# A nanobody against the helices of a DUF721 protein

A glutamate carries its negative charge among a valine, two leucines and a tyrosine on one helix of the target, a DUF721 domain-containing protein from Bacteroidota. The binder is a nanobody, a single antibody domain whose framework supports three loops, CDR1 to CDR3. Every complex described here is a computed model, and every binding outcome is a prediction drawn from such models, not a measurement.

Target sequence: MGKGNEYTLKEAIEAMLHAYKLDGKLSEVKLIGTWEKVMGPAIQKYTRKIFIRNRVLYVELASAVLREELSYGKSKIVQSLNEECGGQIIDDIVLT

Starting nanobody: EVQLVESGGGLVQAGGSLRLSCVASGIDISHRMQAWYRQPPGNERDWVATILYSTTLYADSVKGRFTVSRDNAKNTLYLQMNSLEPEDTATYYCWDLPNKIWGQGTLVTVSS

Co-folded model of the target and the binder:
């Protein structure tokens, strides 16, 4: 159980964790791109900021009317975005 | 099951007008986001217009010429297209977001 075995196991675990985080980031980028495709360029134009944190999509909208309108269909929007990406990327959406 | 059926397409001279209809079944459209898209021959679908409960949005290329509206009693979405140009030639689709439901489309051909 030499020094090399400890570094190799720790290095393997860290590499798997890093690859897992990278896969998650790529999926998030794909889902954010799906936002524009699914919602169209008009709603994208009113989108000031969009990002994912802890499996929640945060969307900052420049229009209170659009924020209210989209709030009625949050669960359906989440479902549609996940389906377009072929996976369960987000669990919820927050409109700010 | 949700269905969307487009109609009202046809051949029209440049400068003319058409009114497209999209009849929905299986949903009540009065409180939903719906949109018109078009697919020109040999190209990808482009967004045309979106209607929400009280707000409408238009692509720059059609603003001032096209008007989207709803008749909730008939569960029907409309697209009034005026001052048509050959560039408006496309198959027009209605869409119910976020259900990802597309109709079969209706072809609009605008001749010079």
């Amino acid at each position: 159980m030499g020094k090399g075995n400890e570094y190799t196991l720790k290095e393997a675990i860290e590499a798997m964790l890093h690859a897992y985080k990278l896969d998650g980031k790529l999926s998030e980028v794909k889902l954010i791109g799906t936002w524009e495709k699914v919602m169209g360029p008009a709603i994208q134009k009113y989108t000031r900021k969009i990002f994912i944190r802890n499996r929640v999509l945060y969307v900052e909208l420049a229009s209170a009317v659009l924020r209210e309108e989209l709030s009625y269909g949050k669960s359906k929007i989440v479902q549609s975005l996940n389906e377009e990406c072929g996976g369960q990327i987000i669990d919820d959406i927050v409109l700010t | 099951e949700v269905q969307l059926v487009e109609s009202g397409g046809g051949l029209v001279q440049a400068g003319g007008s058409l009114r497209l209809s999209c009849v929905a079944s299986g949903i009540d459209i009065s409180h939903r986001m719906q949109a018109w898209y078009r697919q020109p021959p040999g190209n990808e679908r482009d967004w045309v217009a979106t209607i929400l409960y009280s707000t409408t949005l238009y692509a720059d290329s059609v603003k001032g010429r096209f008007t989207v509206s709803r008749d909730n009693a008939k569960n029907t979405l409309y697209l009034q297209m005026n001052s048509l140009e050959p560039e408006d030639t496309a198959t027009y689709y209605c869409w119910d977001l976020p259900n990802k439901i597309w109709g079969q489309g209706t072809l609009v051909t605008v001749s010079s």

Residues are numbered sequentially along each chain, not by an antibody scheme. Each mutant is made from the incumbent, the best design so far, and is compared with it.

## The binder's loops and the helical face

What happens when the starting nanobody takes Met33Leu in CDR1 and Ser54Asp in CDR2?

Predicted affinity decreases, and the starting design remains the incumbent. One swap trades a flexible hydrophobic side chain for a branched one, and the other adds a negative charge. Neither design can be placed reliably on the target, so there are no contacts to explain the difference.

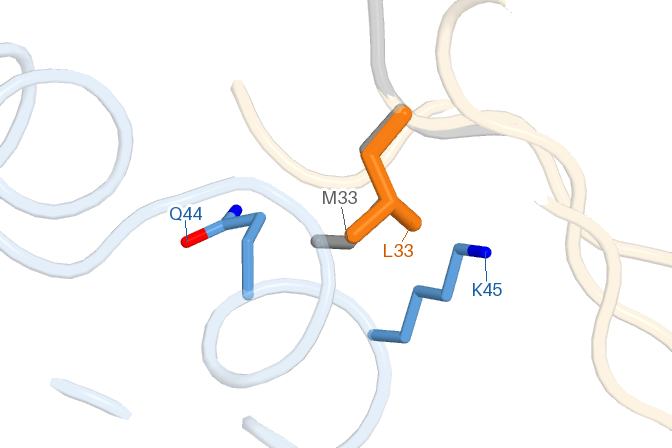
Met33Leu near target Gln44 and Lys45, with the old binder laid onto the new pose; in all close-ups the old side chain is gray, the new one orange and the target's residues blue. Only one of the repeated predictions is pictured each time, with dashes for its possible hydrogen bonds; only those that persist from model to model count as bonds in the text.

What does Leu97Phe, in CDR3, do to the starting design?

This mutant is predicted to bind more tightly and becomes the incumbent. The model now settles on a definite pose, with binder Phe97 resting against target Val38, Met39, Ile77 and Ser80. These residues come from two helical stretches and form a mostly nonpolar patch. A broad aromatic ring plausibly spans it better than leucine does.

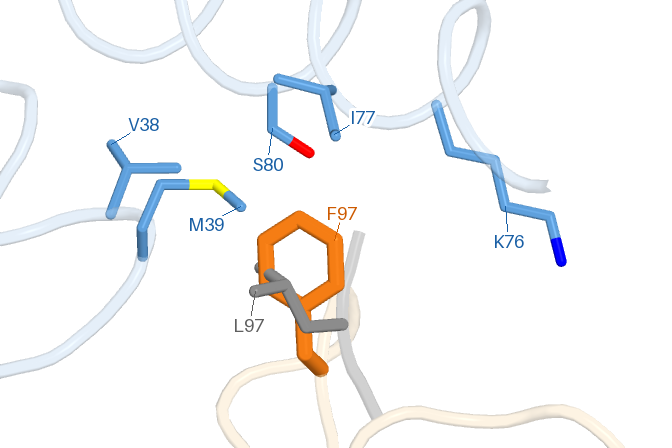
Leu97Phe beside target Val38, Met39, Lys76, Ile77 and Ser80.

With Phe97 in place, how do Tyr53Val in CDR2 and Pro98Glu in CDR3 fare together?

Predicted affinity falls, so neither swap is kept. In the incumbent, Tyr53 lies against target Tyr72 and makes a backbone hydrogen bond to target Glu69, while Pro98 only grazes target Ser80. The mutant has no dependable pose. Losing the aromatic contact could matter, as could replacing a rigid proline with a charged residue, but the two effects cannot be separated here.

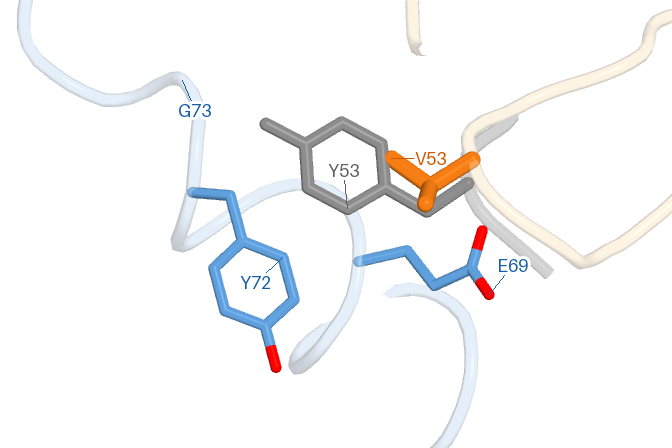
Tyr53Val beside target Glu69, Tyr72 and Gly73.

What if the binder takes Tyr53Gly along with Phe97Gln?

The pair is expected to reduce affinity sharply and is discarded. Glycine removes the ring that meets target Tyr72, and glutamine puts a polar amide in place of the ring that covers target Val38, Met39, Ile77 and Ser80. The model can no longer position the binder with confidence, perhaps because two separate packing sites are disturbed at once.

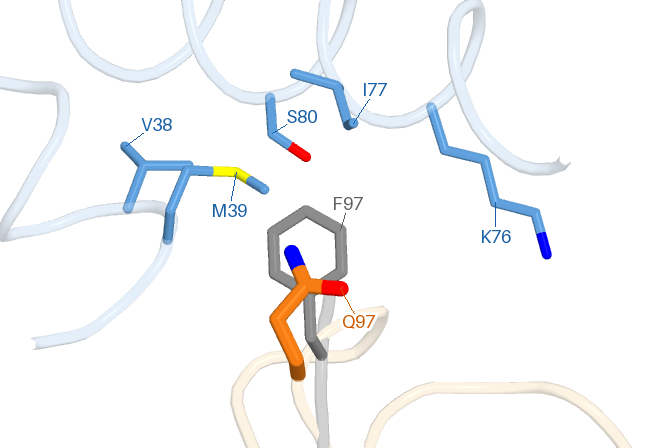
Phe97Gln, laid onto the incumbent's pose, with target Val38, Met39, Lys76, Ile77 and Ser80.

## The target surface from Val38 to Tyr46

How does CDR2 respond to Leu57Asp?

Predicted affinity drops steeply, and the incumbent stands. Binder Leu57 sits against target Ala42 and Tyr46, whereas the aspartate mutant finds no reliable placement. A methyl group and an aromatic ring offer a carboxylate little in return for the water it would shed, which suggests that this spot needs a nonpolar partner.

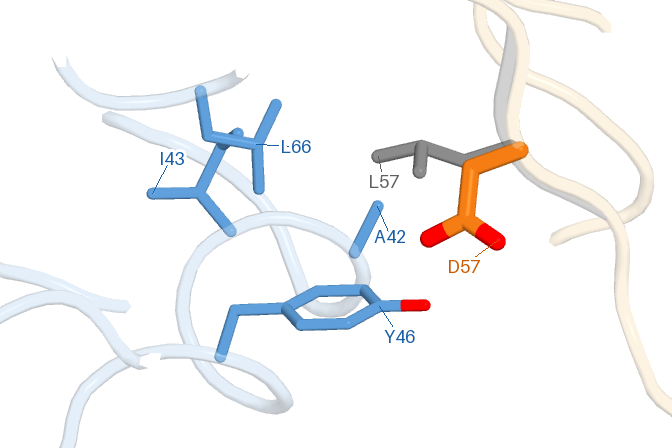
Leu57Asp, laid onto the incumbent's pose, with target Ala42, Ile43, Tyr46 and Leu66.

What follows from Met33Gln in CDR1?

The mutant is predicted to bind more weakly, so methionine stays. Binder Met33 touches target Met39 and Ile43, and glutamine keeps only the contact with Ile43. The two side chains are similar in length, so the likely cost is a polar amide facing hydrophobic neighbors.

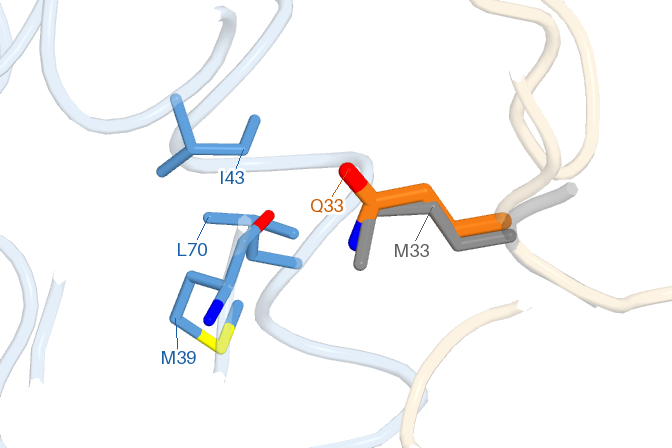
Met33Gln beside target Met39, Ile43 and Leu70.

What comes of pairing Leu57Met in CDR2 with Lys100Arg in CDR3?

Predicted affinity rises, and both swaps join Phe97 in the incumbent. Binder Met57 keeps leucine's contacts with target Ala42 and Tyr46 and also reaches Leu66. Binder Arg100 does what lysine did, leaning on target Val38 and forming a salt bridge with Glu84.

The rest of CDR2 adjusts as well. Binder Thr50 now meets target Ala42, and binder Tyr53 exchanges its backbone hydrogen bond to target Glu69 for packing against it. Binder Thr55 gains a backbone hydrogen bond to Glu69 while leaving target Val65, and binder Leu52 leaves target Leu66. Methionine's longer reach is a plausible source of the gain, but neither swap is tested alone.

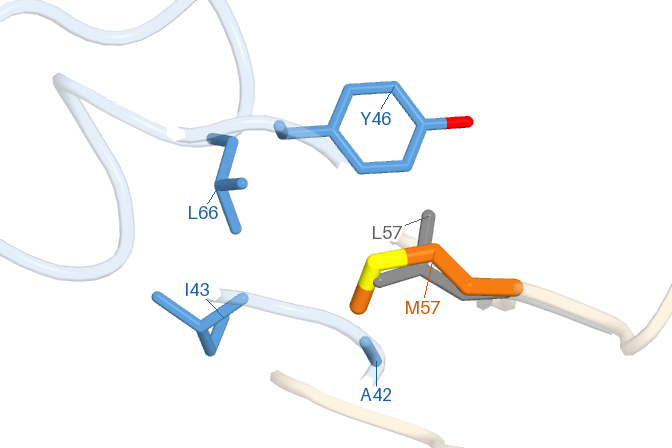
Leu57Met beside target Ala42, Ile43, Tyr46 and Leu66.

How does this new incumbent take Phe97Ile?

The swap is predicted to diminish binding and is not carried forward. Isoleucine still touches target Val38 and Met39 and makes a backbone hydrogen bond to Ser80, but it lacks the ring's packing against Ile77 and Ser80. Binder Met33 shifts from target Ile43 to Ile77, while binder Tyr37 and Thr50 lose target Pro41 and Ala42, respectively. New contacts from binder Tyr53 and Thr55 to target Glu69 evidently do not compensate. Since both leucine and isoleucine trail phenylalanine, size and shape seem to matter here beyond hydrophobicity.

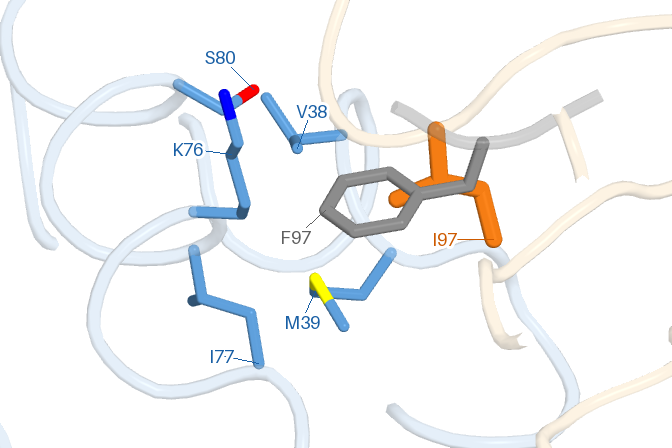
Phe97Ile beside target Val38, Met39, Lys76, Ile77 and Ser80.

## The Glu69 helix and the neighboring nonpolar patch

What is the effect of Thr55Ala in CDR2?

Predicted affinity decreases, and threonine is retained. Binder Thr55 hydrogen-bonds to target Glu69 through both its backbone and its side chain, while alanine merely rests against the glutamate. Binder Tyr53 regains its backbone bond to Glu69, and binder Leu52 loses touch with target Leu70. The small hydroxyl group probably matters because it is a good donor to a carboxylate.

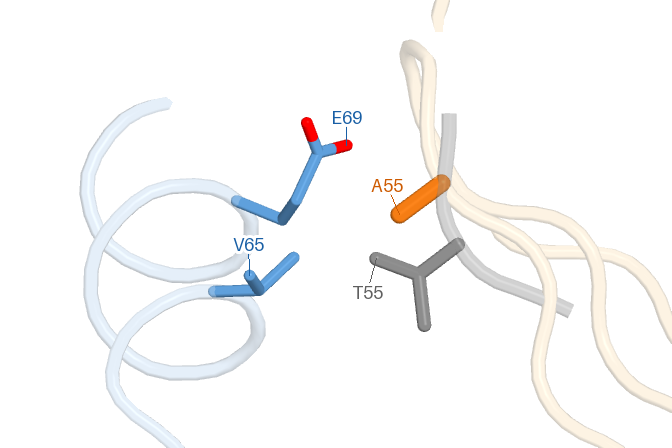
Thr55Ala beside target Val65 and Glu69.

In the same loop, what does Leu52Arg do?

The mutant is predicted to bind far more weakly and is set aside. Binder Leu52 lies against target Glu69 and Leu70, and with arginine no trustworthy pose emerges. A positive charge near a glutamate may look attractive, but this position also faces a leucine. The long, charged side chain probably cannot fit the space that Leu52 fills.

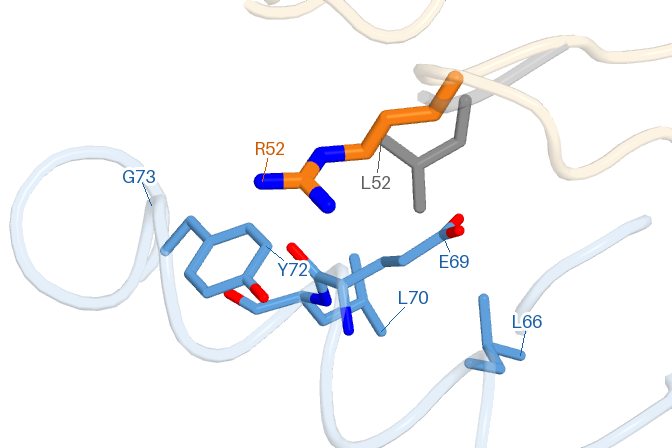
Leu52Arg, laid onto the incumbent's pose, with target Leu66, Glu69, Leu70, Tyr72 and Gly73.

Back in CDR1, how does Met33Val compare with the incumbent?

It is expected to reduce affinity, so Met33 remains. Valine makes no lasting contact with the target, where methionine reaches target Met39 and Ile43. Nearby contacts also rearrange. Binder Trp47 moves from target Pro41 to Tyr46, binder Leu52 moves from target Leu70 to Leu66, binder Thr50 leaves target Ala42, and binder Tyr37 gains a hydrogen bond to that alanine's backbone. Taken with the glutamine result, this suggests that position 33 needs both length and nonpolar character.

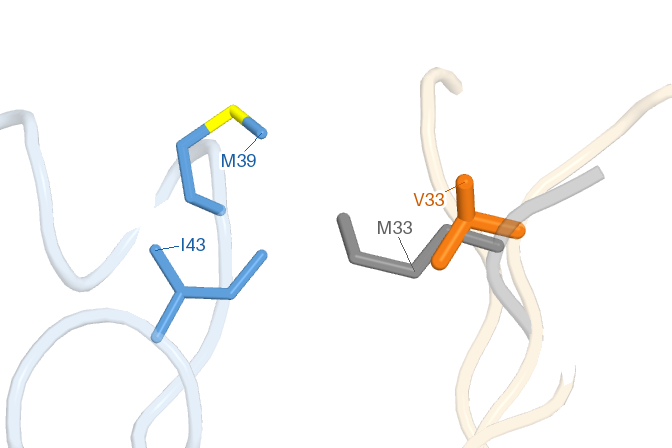
Met33Val beside target Met39 and Ile43.

What happens when Leu52Phe in CDR2 is combined with Phe97Gly in CDR3?

Predicted affinity falls a long way, and the incumbent is unchanged. Binder Leu52 had been in contact with target Glu69 and Leu70, and binder Phe97 with the patch around target Met39 and Ile77. The mutant has no settled pose. Glycine would leave that patch uncovered, and a ring at position 52 might crowd the helix, but the pair does not show how much each contributes.

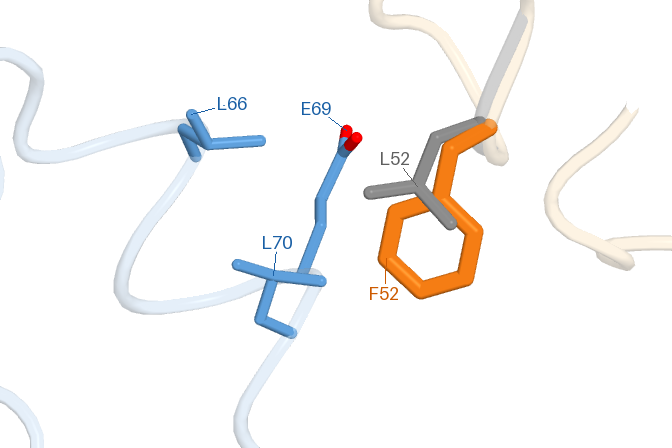
Leu52Phe, laid onto the incumbent's pose, with target Leu66, Glu69 and Leu70.

## The edge and center of the interface

What does Arg32His, in CDR1, do?

The swap is predicted to boost binding, and this mutant becomes the incumbent. Neither arginine nor histidine holds a consistent contact with the target, so the contacts do not explain the gain. An indirect effect on loop shape or charge is possible.

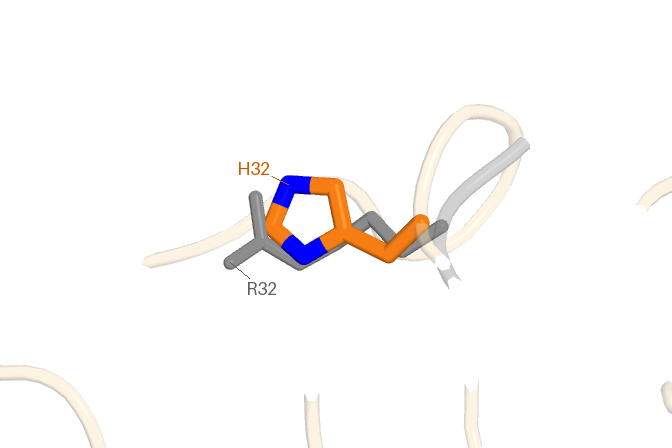
Arg32His, with no target residue near enough to be drawn.

With His32 carried forward, how does Tyr53Phe fare in CDR2?

Predicted affinity decreases, and tyrosine is kept. Both rings lie against target Glu69 and Tyr72, so the contacts offer no clear reason. The only chemical difference is tyrosine's hydroxyl, which may suit the local mix of water and protein surface.

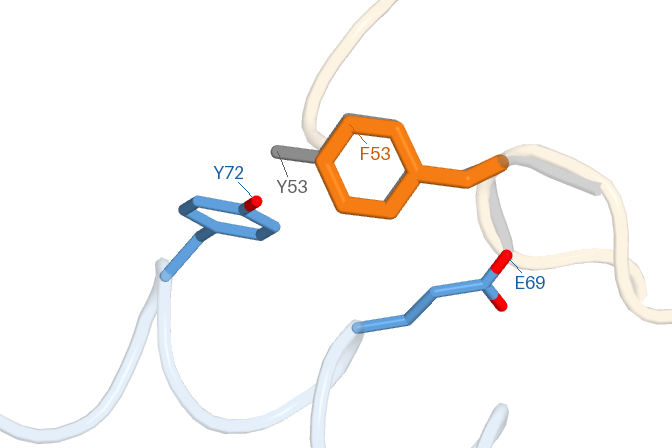
Tyr53Phe beside target Glu69 and Tyr72.

What follows from Thr55His, two positions along?

This swap is expected to reduce affinity greatly and is dropped. Histidine settles against target Val65 and Leu66 but makes neither of threonine's hydrogen bonds to Glu69. Binder Tyr58 also loses its backbone hydrogen bond to target Lys45. Alanine gave up the Glu69 bonds too, so the larger penalty here may reflect a bulky ring displacing the loop.

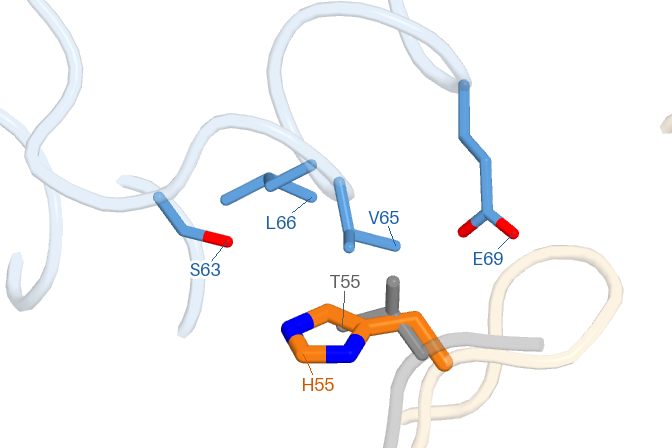
Thr55His beside target Ser63, Val65, Leu66 and Glu69.

How do Tyr53Gly and Thr55Ala behave together?

The mutant is predicted to bind more weakly, and neither swap is adopted. Binder Gly53 only brushes target Glu69 and loses Tyr72. Binder Ala55 gives up the hydrogen bonds to Glu69 and makes just glancing contact with target Val65 and Leu66. Binder Ser54, though unchanged, also loses a hydrogen bond to Glu69. The loop appears to grip the glutamate as a unit, so that trimming some side chains loosens their neighbor.

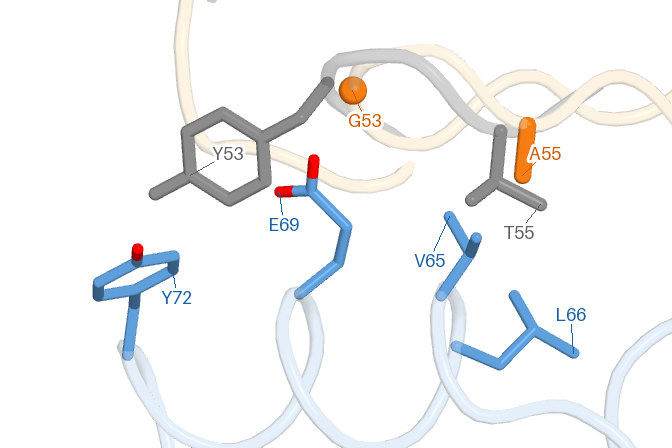
Thr55Ala and Tyr53Gly beside target Val65, Leu66, Glu69 and Tyr72.

What is the effect of Phe97Ser in CDR3?

Predicted affinity falls sharply, and phenylalanine stays. In this incumbent the ring covers target Met39, Ile77 and Ser80, and with serine the binder cannot be placed with any certainty. A small polar residue presumably leaves the patch bare. This single swap shows that losing the ring can be enough for a large predicted loss, in line with the paired mutants that put glutamine or glycine here.

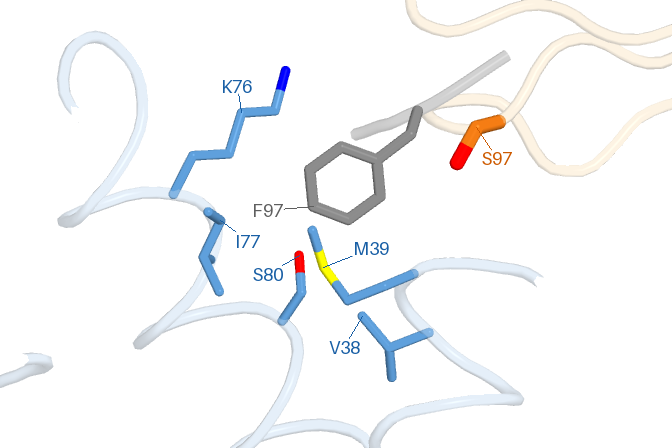
Phe97Ser, laid onto the incumbent's pose, with target Val38, Met39, Lys76, Ile77 and Ser80.

## The whole interface

The best design carries Arg32His, Leu57Met, Leu97Phe and Lys100Arg. It is predicted to bind far more tightly than the starting nanobody, and its interface is modeled with confidence.

Final nanobody: EVQLVESGGGLVQAGGSLRLSCVASGIDISHHMQAWYRQPPGNERDWVATILYSTTMYADSVKGRFTVSRDNAKNTLYLQMNSLEPEDTATYYCWDFPNRIWGQGTLVTVSS

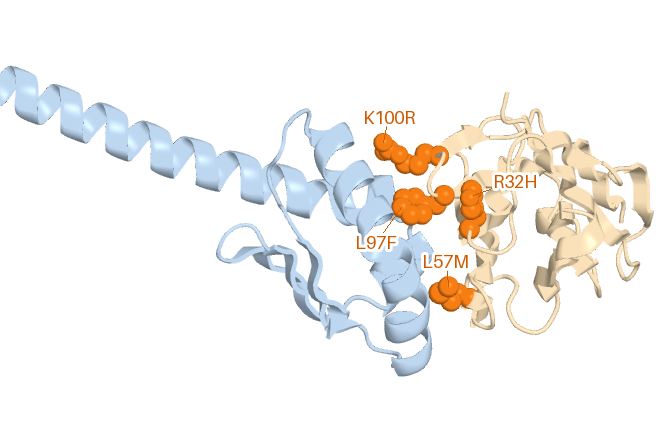
The final complex, with the target in pale blue, the binder in pale orange and the side chains that differ from the start as orange spheres.

The predictions favor a binder that covers the target's nonpolar helical surfaces while offering hydrogen bonds to target Glu69. At binder position 97, phenylalanine against target Met39 and Ile77 does better than every aliphatic or polar alternative tried. Position 33 favors a long nonpolar methionine that reaches target Met39 and Ile43. Position 57 suits a hydrophobic side chain against target Ala42 and Tyr46, with methionine also reaching Leu66. Around Glu69, the favored CDR2 has leucine at 52, tyrosine at 53 to meet target Tyr72, and the small hydrogen-bonding residues Ser54 and Thr55.

Other contacts complete the model without being tested singly. Binder Arg100 and Asp60 form salt bridges with target Glu84 and Lys45, respectively, although binder Lys63 puts a like charge near Lys45. The binder's framework residues Tyr37 and Trp47 rest on target Pro41. Binder His32 is favored for reasons the contacts do not reveal.

The predictions argue against charge at binder positions 52 and 57, a short or polar side chain at 33, replacing the tyrosine at 53, and trading the hydroxyl at 55 for either a bare methyl or a bulky ring. Most consistently, they argue against giving up the aromatic ring at 97.